# Shaping a nanobody against a Devosia heme oxygenase

The surface this nanobody covers is a patch of helices and loops on heme oxygenase from an unclassified Devosia. It offers exposed backbone, several leucines, a phenylalanine, an acidic stretch and an arginine.

Target sequence: MTDLNLRSALRARTTQSHEELDRAVGHFADLATYGKFTRDTYLFRRAVEASFVTAPAGWEIDPIAALTAQDLADLELDVPSSTDVAPAITTPAQRLGVAYVLEGSSLGARMLVREALKLGLREDFGARHLARQAGDHERWRRFMAELDATSASHDEVIAAAEATFRFALSIYAKAAHERA

Starting nanobody: QVQLQESGGGLVQAGGSLRLSCAASGRLDSFVIVGWFRQAPGKEREFVATIFRRYGSTYYTDSVKGRFTISRDNAKNTVYLQMNSLKPDDTAVYYCAAVSSMLIRLIDPEDYQYWGQGTQVTVSS

Co-folded model of the target and the binder:
């Protein structure tokens, strides 16, 4: 019963959260819906990436919060200030669990960048953060190998991934917020 | 009702310059986005350039980038399109368009609410 490898257990335990997050993100019909997504992505990534600064060494994430801020600026949307605090990363297992969520969301960026291009955005105007995430096809394979090789507590990795999905949902699932 | 009026079109030799104006009958800053589209004979209306309201962010179609500059003067309720290094392929009717919300796709003319009547630009070789 406890013999599932870590990545199979992660997938099994997080599939529902991932599907819920995909529904909250939805599709980009216009600049307003894309703007909300981009604001939420900035909030999520800024908070989570800050947790990596003080974390134990391990898998190197590819930060995108600054690119997301540049994309917001292109669309003349405010770069929001955050009051949310991401789950802390104080162990190598927690680092892997948080990274699982970030690396998995980057796989989804290939589809999302196509939707942004249909709005008239480009990899150098409004869609930098998606283009960056879509760019390295081998990154997911390398991350899976890291998961397979780890001696970290599986339960701790999974708990960190689940907490990170809940944090993401607390941001992306909020109702649209009009700028006054 | 707000109306847009283009002016400044005409005949110019290749390599020359023209400056188009788009005057708004109401407050220009009621529009989130103002842009220029063009339509050559027998072709679909195509995106040229936009300018956003707050900070003046600009975006251009690739074929005019570096040659055309969109700008605005809120005091005069006018948006401009400075067209330099003109080519025969730039020959078209140029339309000013505007929208008051972000509920649009940026380069899709069907999403824009307000349109001028157009001004002809003809670039001779």
């Amino acid at each position: 019963m406890t013999d599932l490898n870590l990545r199979s257990a992660l997938r099994a335990r997080t599939t529902q959260s991932h599907e819920e997050l995909d529904r909250a993100v939805g599709h980009f019909a216009d600049l307003a819906t894309y703007g909300k997504f981009t604001r939420d992505t900035y909030l999520f990534r800024r908070a989570v990436e800050a947790s990596f600064v003080t974390a134990p060494a391990g898998w190197e994430i590819d930060p995108i919060a600054a690119l997301t801020a540049q994309d917001l600026a292109d669309l003349e949307l405010d770069v929001p200030s955050s009051t949310d605090v991401a789950p802390a990363i104080t162990t190598p297992a927690q680092r892997l669990g948080v990274a699982y969520v970030l690396e998995g969301s980057s796989l989804g960026a290939r589809m999302l960048v196509r939707e942004a291009l249909k709005l008239g955005l480009r990899e150098d105007f409004g869609a930098r953060h998606l283009a960056r995430q879509a760019g390295d096809h081998e990154r997911w394979r390398r991350f899976m190998a890291e998961l397979d090789a780890t001696s970290a507590s599986h339960d701790e990795v999974i708990a960190a991934a689940e907490a990170t999905f809940r944090f993401a949902l607390s941001i992306y699932a909020k109702a649209a917020h009009e700028r006054a | 009702q707000v109306q847009l009026q283009e002016s400044g079109g005409g005949l110019v030799q290749a390599g020359g310059s023209l400056r188009l104006s788009c005057a708004a009958s109401g407050r220009l800053d009621s529009f989130v986005i103002v842009g220029w589209f063009r339509q050559a004979p027998g072709k679909e209306r195509e995106f040229v350039a936009t300018i956003f309201r707050r900070y003046g962010s600009t975006y251009y179609t690739d074929s005019v980038k570096g040659r055309f500059t969109i700008s605005r003067d809120n005091a005069k309720n006018t948006v401009y399109l400075q067209m330099n290094s003109l080519k025969p392929d730039d020959t078209a009717v140029y339309y000013c368009a505007a929208v008051s919300s972000m509920l649009i796709r940026l380069i899709d003319p069907e999403d824009y609410q307000y349109w001028g009547q157009g001004t002809q630009v003809t670039v001779s070789s």

Numbering runs sequentially along each chain, without an antibody scheme, and residues belong to the binder unless marked as the target's. All structures and outcomes here are computed predictions about the interface, not measurements. Each trial modifies the baseline, the best design so far.

## Trial 1

Problem: Y59 in CDR2 lies against target R122 and F125 and hydrogen-bonds to the backbone of target G120. What does Y59→E do?

Solution: It is predicted to be very damaging, and no reliable binding pose emerges. Glutamate might seem to suit a nearby arginine, but it probably cannot replace the ring's packing.

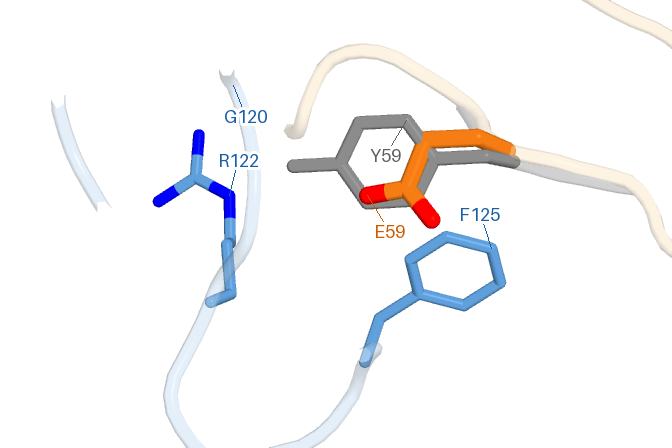
Y59→E overlaid on the earlier pose, with the old side chain gray, the new one orange, and target G120, R122 and F125 blue. Each close-up shows one of several predicted models, with close polar atoms joined by dashes; the text counts only contacts that most of the models share.

## Trial 2

Problem: I33 in CDR1 grazes target L31, and L103 in CDR3 grazes target D30 and A32. R54 in CDR2 makes a backbone hydrogen bond to target E76 and a salt bridge with target D78. How does I33→R/R54→L/L103→F fare?

Solution: It scores far below the baseline and cannot be placed with confidence. Losing the salt bridge or putting charge beside a leucine could be responsible, but the effects cannot be separated.

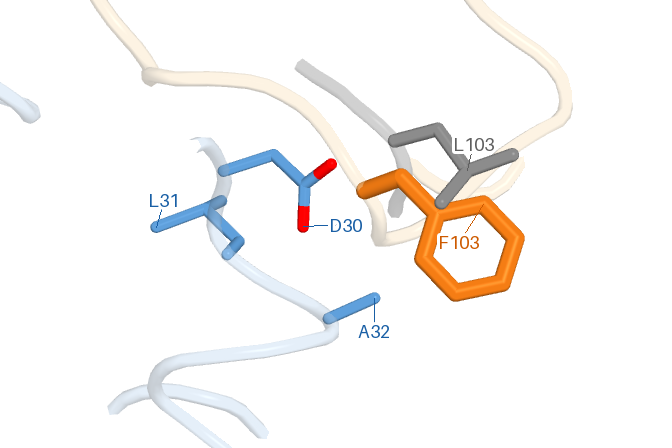
L103→F overlaid on the earlier pose, beside target D30, L31 and A32.

## Trial 3

Problem: F52 in CDR2 rests on target L75, E76 and F125, while L103 skims target D30 and A32. What follows from F52→A/L103→N?

Solution: Predicted binding is much weaker, and the pose is uncertain. Alanine probably leaves a hollow where the ring sat, though N103 may contribute.

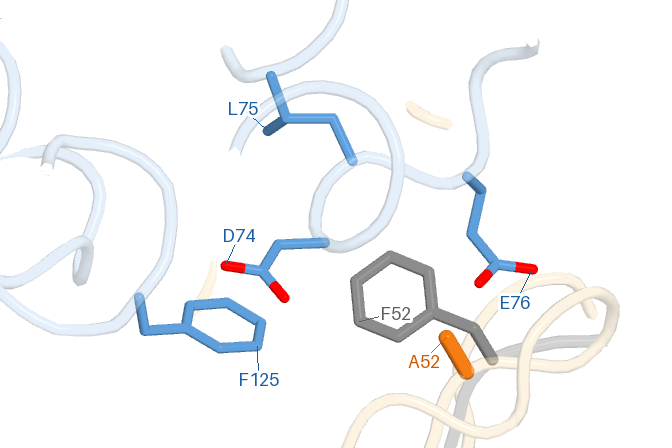
F52→A with target D74, L75, E76 and F125.

## Trial 4

Problem: S30 in CDR1 and S100 in CDR3 have no lasting target contact, and L103 sits at the rim by target D30 and A32. What about S30→E/S100→T/L103→E?

Solution: The combination is predicted to be advantageous and becomes the baseline. E30 and T100 still make no steady contact, and E103 only brushes the same neighbors, so the contacts do not explain the gain.

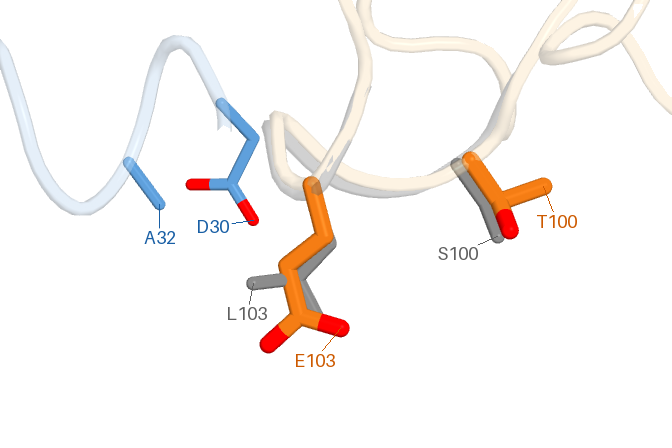
L103→E and S100→T with target D30 and A32.

## Trial 5

Problem: Y55 in CDR2 leans on target E76 and hydrogen-bonds to it through the backbone. What happens when Y55→F removes the hydroxyl?

Solution: The substitution is predicted to be harmless, and the baseline stays. F55 keeps both interactions, and R54 adds a hydrogen bond to the backbone of target E76. The hydroxyl appears dispensable.

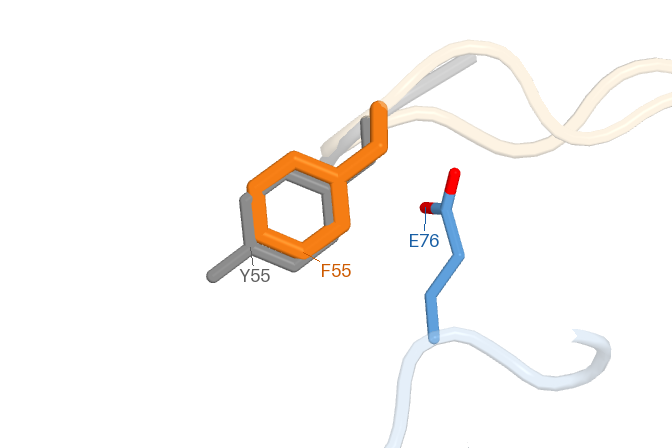
Y55→F beside target E76.

## Trial 6

Problem: S57 in CDR2 hydrogen-bonds to target E76 and the backbone of target D74. M102 in CDR3 packs against target L31 and A32 and pairs with their backbone. What does S57→T/M102→L bring?

Solution: Predicted binding is stronger, and both substitutions carry forward. T57 loses the bond to target D74, keeps those to target E76, and packs against both residues and target F125. L102 keeps methionine's contacts and reaches target L77. Elsewhere, I104 settles against target L31, and R54 bonds to the backbone of target E76. The branched side chains plausibly fit more snugly, though neither can be credited alone.

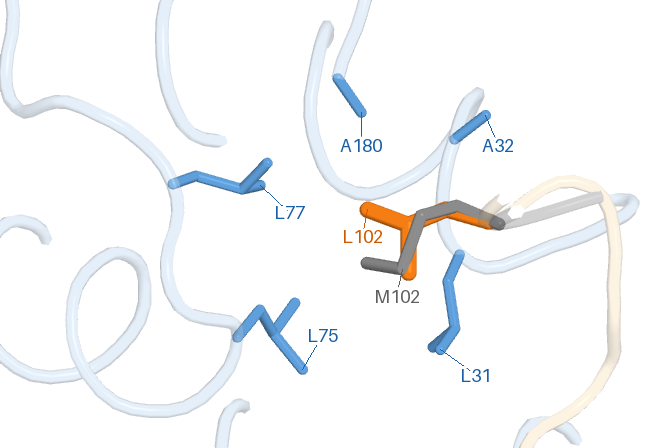
M102→L with target L31, A32, L75 and L77.

## Trial 7

Problem: F52 touches target L75 and E76, R54 engages target E76 and D78, and I104 in CDR3 meets target L31 through packing and backbone pairing. How does F52→L/R54→K/I104→L compare?

Solution: It is computed to be unfavorable. The leucines keep the same partners, and K54 retains the salt bridge but loses the hydrogen bond to the backbone of target E76. That loss or the altered hydrophobic shapes might matter.

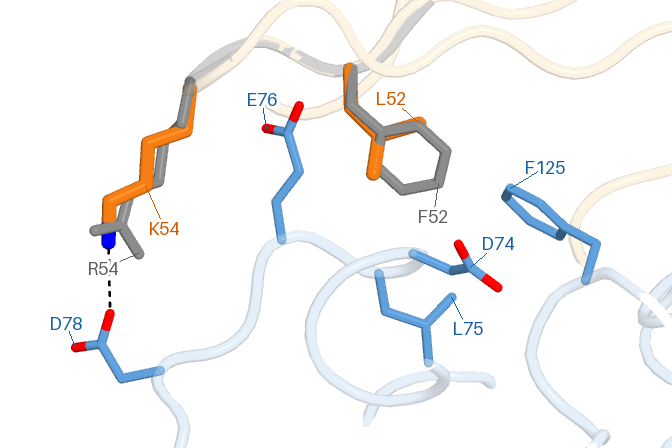
F52→L and R54→K with target L75, E76, D78 and F125.

## Trial 8

Problem: Again F52 lies on target L75 and E76, and I104 on target L31. What does F52→L/I104→L do with R54 left in place?

Solution: It scores below the baseline, so a decline does not require K54. The contacts are unchanged and offer no explanation. Leucine may simply fit one or both sites less well.

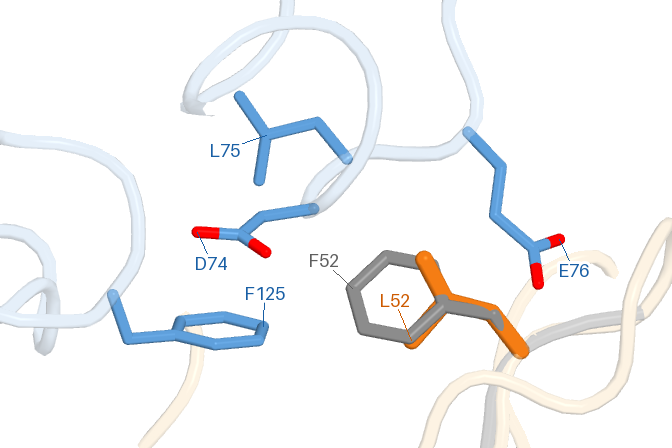
F52→L with target D74, L75, E76 and F125.

## Trial 9

Problem: F52 covers target L75 and E76, while Y59 contacts target G120, R122 and F125. What comes of exchanging rings with F52→H/Y59→W?

Solution: The pair is predicted to be very harmful, leaving no trustworthy pose. Histidine is more polar and tryptophan bulkier than the rings they replace, and either could spoil the fit.

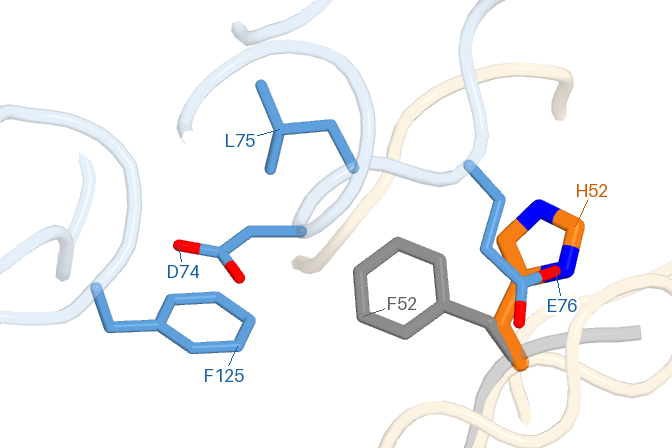
F52→H overlaid on the earlier pose, near target L75, E76 and F125.

## Trial 10

Problem: I107 in CDR3 sits against target G120. What is the effect of I107→T?

Solution: It is predicted to be helpful and joins the baseline. T107 still touches target G120, while I104 stops packing against target L31. These contacts do not account for the gain, but a smaller, more polar residue may suit a neighbor that offers only backbone.

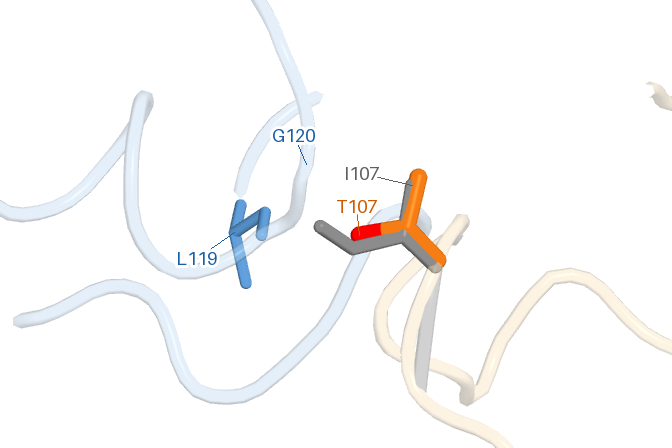
I107→T beside target L119 and G120.

## Trial 11

Problem: Y55 holds target E76, Y59 spans target G120, R122 and F125, and I104 pairs with the backbone of target L31. Where does Y55→K/Y59→N/I104→P land?

Solution: It scores far below the baseline. K55 preserves its contacts. N59 touches target F125 and hydrogen-bonds to target R122 instead of G120, while framework D62 loses its salt bridge to that arginine. P104, lacking an amide hydrogen, loses the backbone bond. That bond and the missing ring at 59 are both plausible causes.

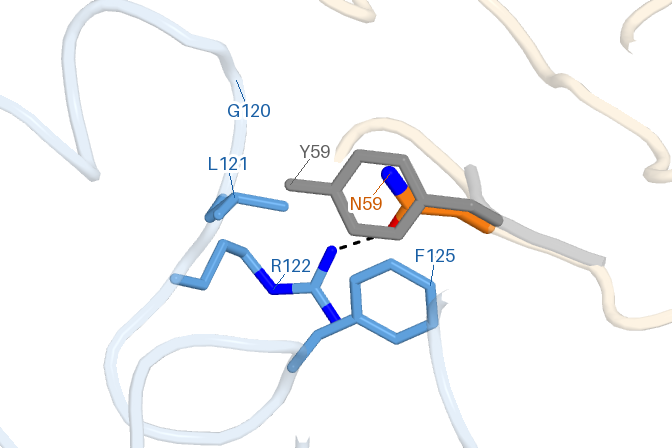
Y59→N with target G120, L121, R122 and F125.

## Trial 12

Problem: Y55 packs against target E76 and bonds to it, and I104 makes its backbone bond to target L31. What does Y55→H/I104→Y produce?

Solution: Predicted binding is much weaker. Both positions keep their contacts, and Y104 adds packing against target L31. However, L102 loses its own packing there, as does T57 with target D74. The large tyrosine may displace its neighbors, although H55 cannot be excluded.

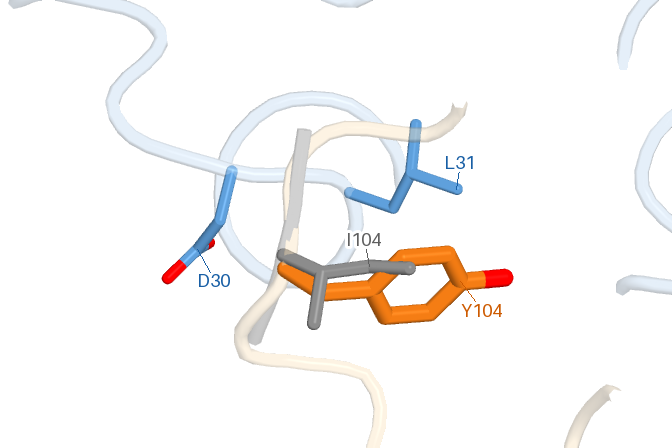
I104→Y beside target D30 and L31.

## Trial 13

Problem: R53 in CDR2 only brushes target E76, Y55 rests against it, and Q113 in CDR3 has no steady partner. How does R53→L/Y55→R/Q113→E turn out?

Solution: It is predicted to be tolerated, with no gain, so the baseline stands. R55 keeps tyrosine's contacts and adds a salt bridge with target D78, while F52 regains target F125. The cost of desolvating charges may offset the new bridge.

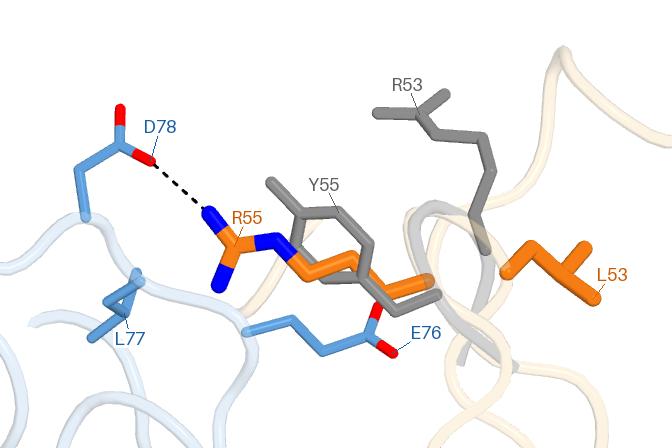
Y55→R and R53→L with target E76, L77 and D78.

## Trial 14

Problem: G56 in CDR2 makes a backbone bond to target E76, and Y59 meets target G120, R122 and F125. L106 in CDR3 touches target L31 and pairs with the backbone of target L119. What results from G56→R/Y59→Q/L106→M?

Solution: It is computed to be strongly unfavorable. R56 and M106 keep the backbone bonds, but M106 shifts from target L31 to target G120 and F125. Q59 keeps its packing partners and loses the bond to target G120. The missing ring, the shifted packing or the loss of glycine's flexibility could each contribute.

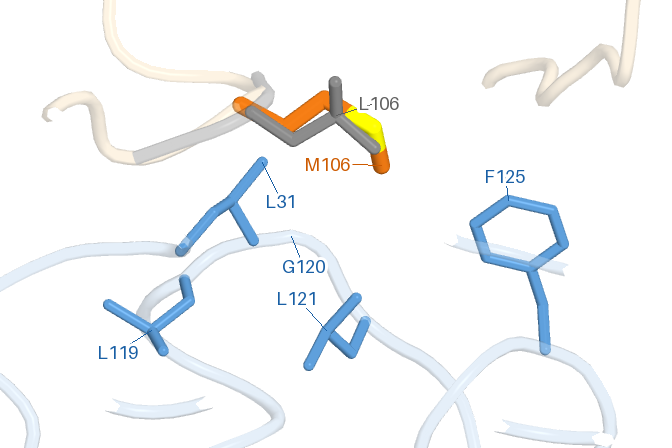
L106→M with target L31, L119, G120 and F125.

## Trial 15

Problem: T57 packs against target D74, E76 and F125, and Y59 against target R122 and F125. Their hydroxyls bond to target E76 and G120, respectively. What does T57→V/Y59→F change?

Solution: It scores about level with the baseline, which is retained. Both side-chain hydrogen bonds disappear while the packing persists, suggesting that shape matters more here than the hydroxyls.

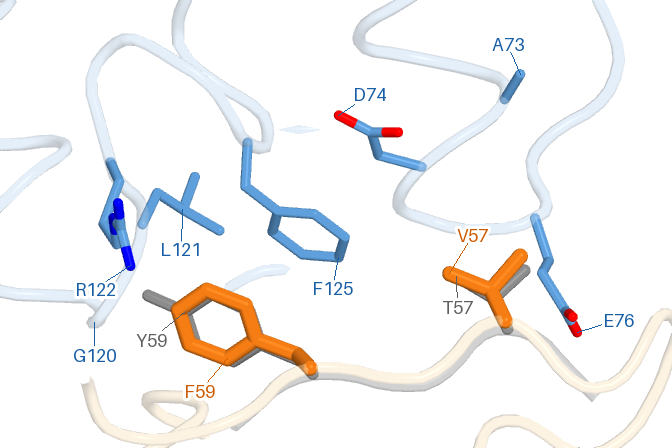
T57→V and Y59→F with target D74, E76, G120, R122 and F125.

## What this target wants

The best design carries S30→E/S57→T/S100→T/M102→L/L103→E/I107→T. It scores far above the start, with a confidently predicted interface.

Final nanobody: QVQLQESGGGLVQAGGSLRLSCAASGRLDEFVIVGWFRQAPGKEREFVATIFRRYGTTYYTDSVKGRFTISRDNAKNTVYLQMNSLKPDDTAVYYCAAVTSLEIRLTDPEDYQYWGQGTQVTVSS

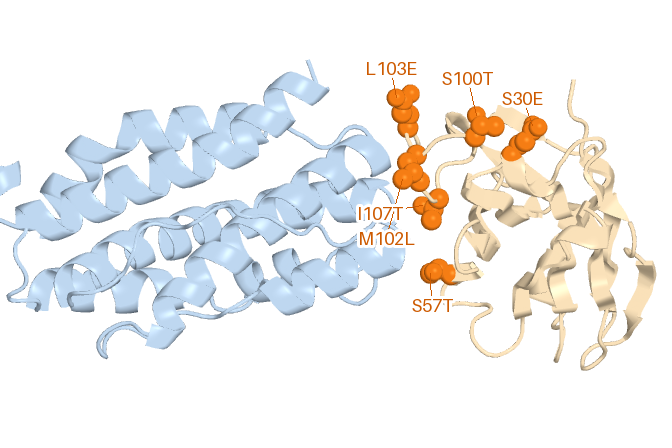
The final complex, with the target pale blue, the binder pale orange and the changed side chains as orange spheres.

The predictions favor a binder anchored by backbone hydrogen bonds. Positions 54 to 57 surround target E76, while 102, 104 and 106 pair with target L31, A32 and L119. Salt bridges join R54 to target D78 and D62 to target R122.

Around these anchors, they favor phenylalanine at 52, tyrosine or phenylalanine at 59, a small branched residue at 57 and threonine at 107. The best design also has leucine at 102 and 106 and isoleucine at 104, although these were tested only in combinations. Position 55 accepts phenylalanine or, alongside other substitutions, arginine.

The predictions argue most directly against glutamate at 59. Combined substitutions also warn against replacing F52, putting an amide or tryptophan at 59, or placing proline or a bulky ring at 104.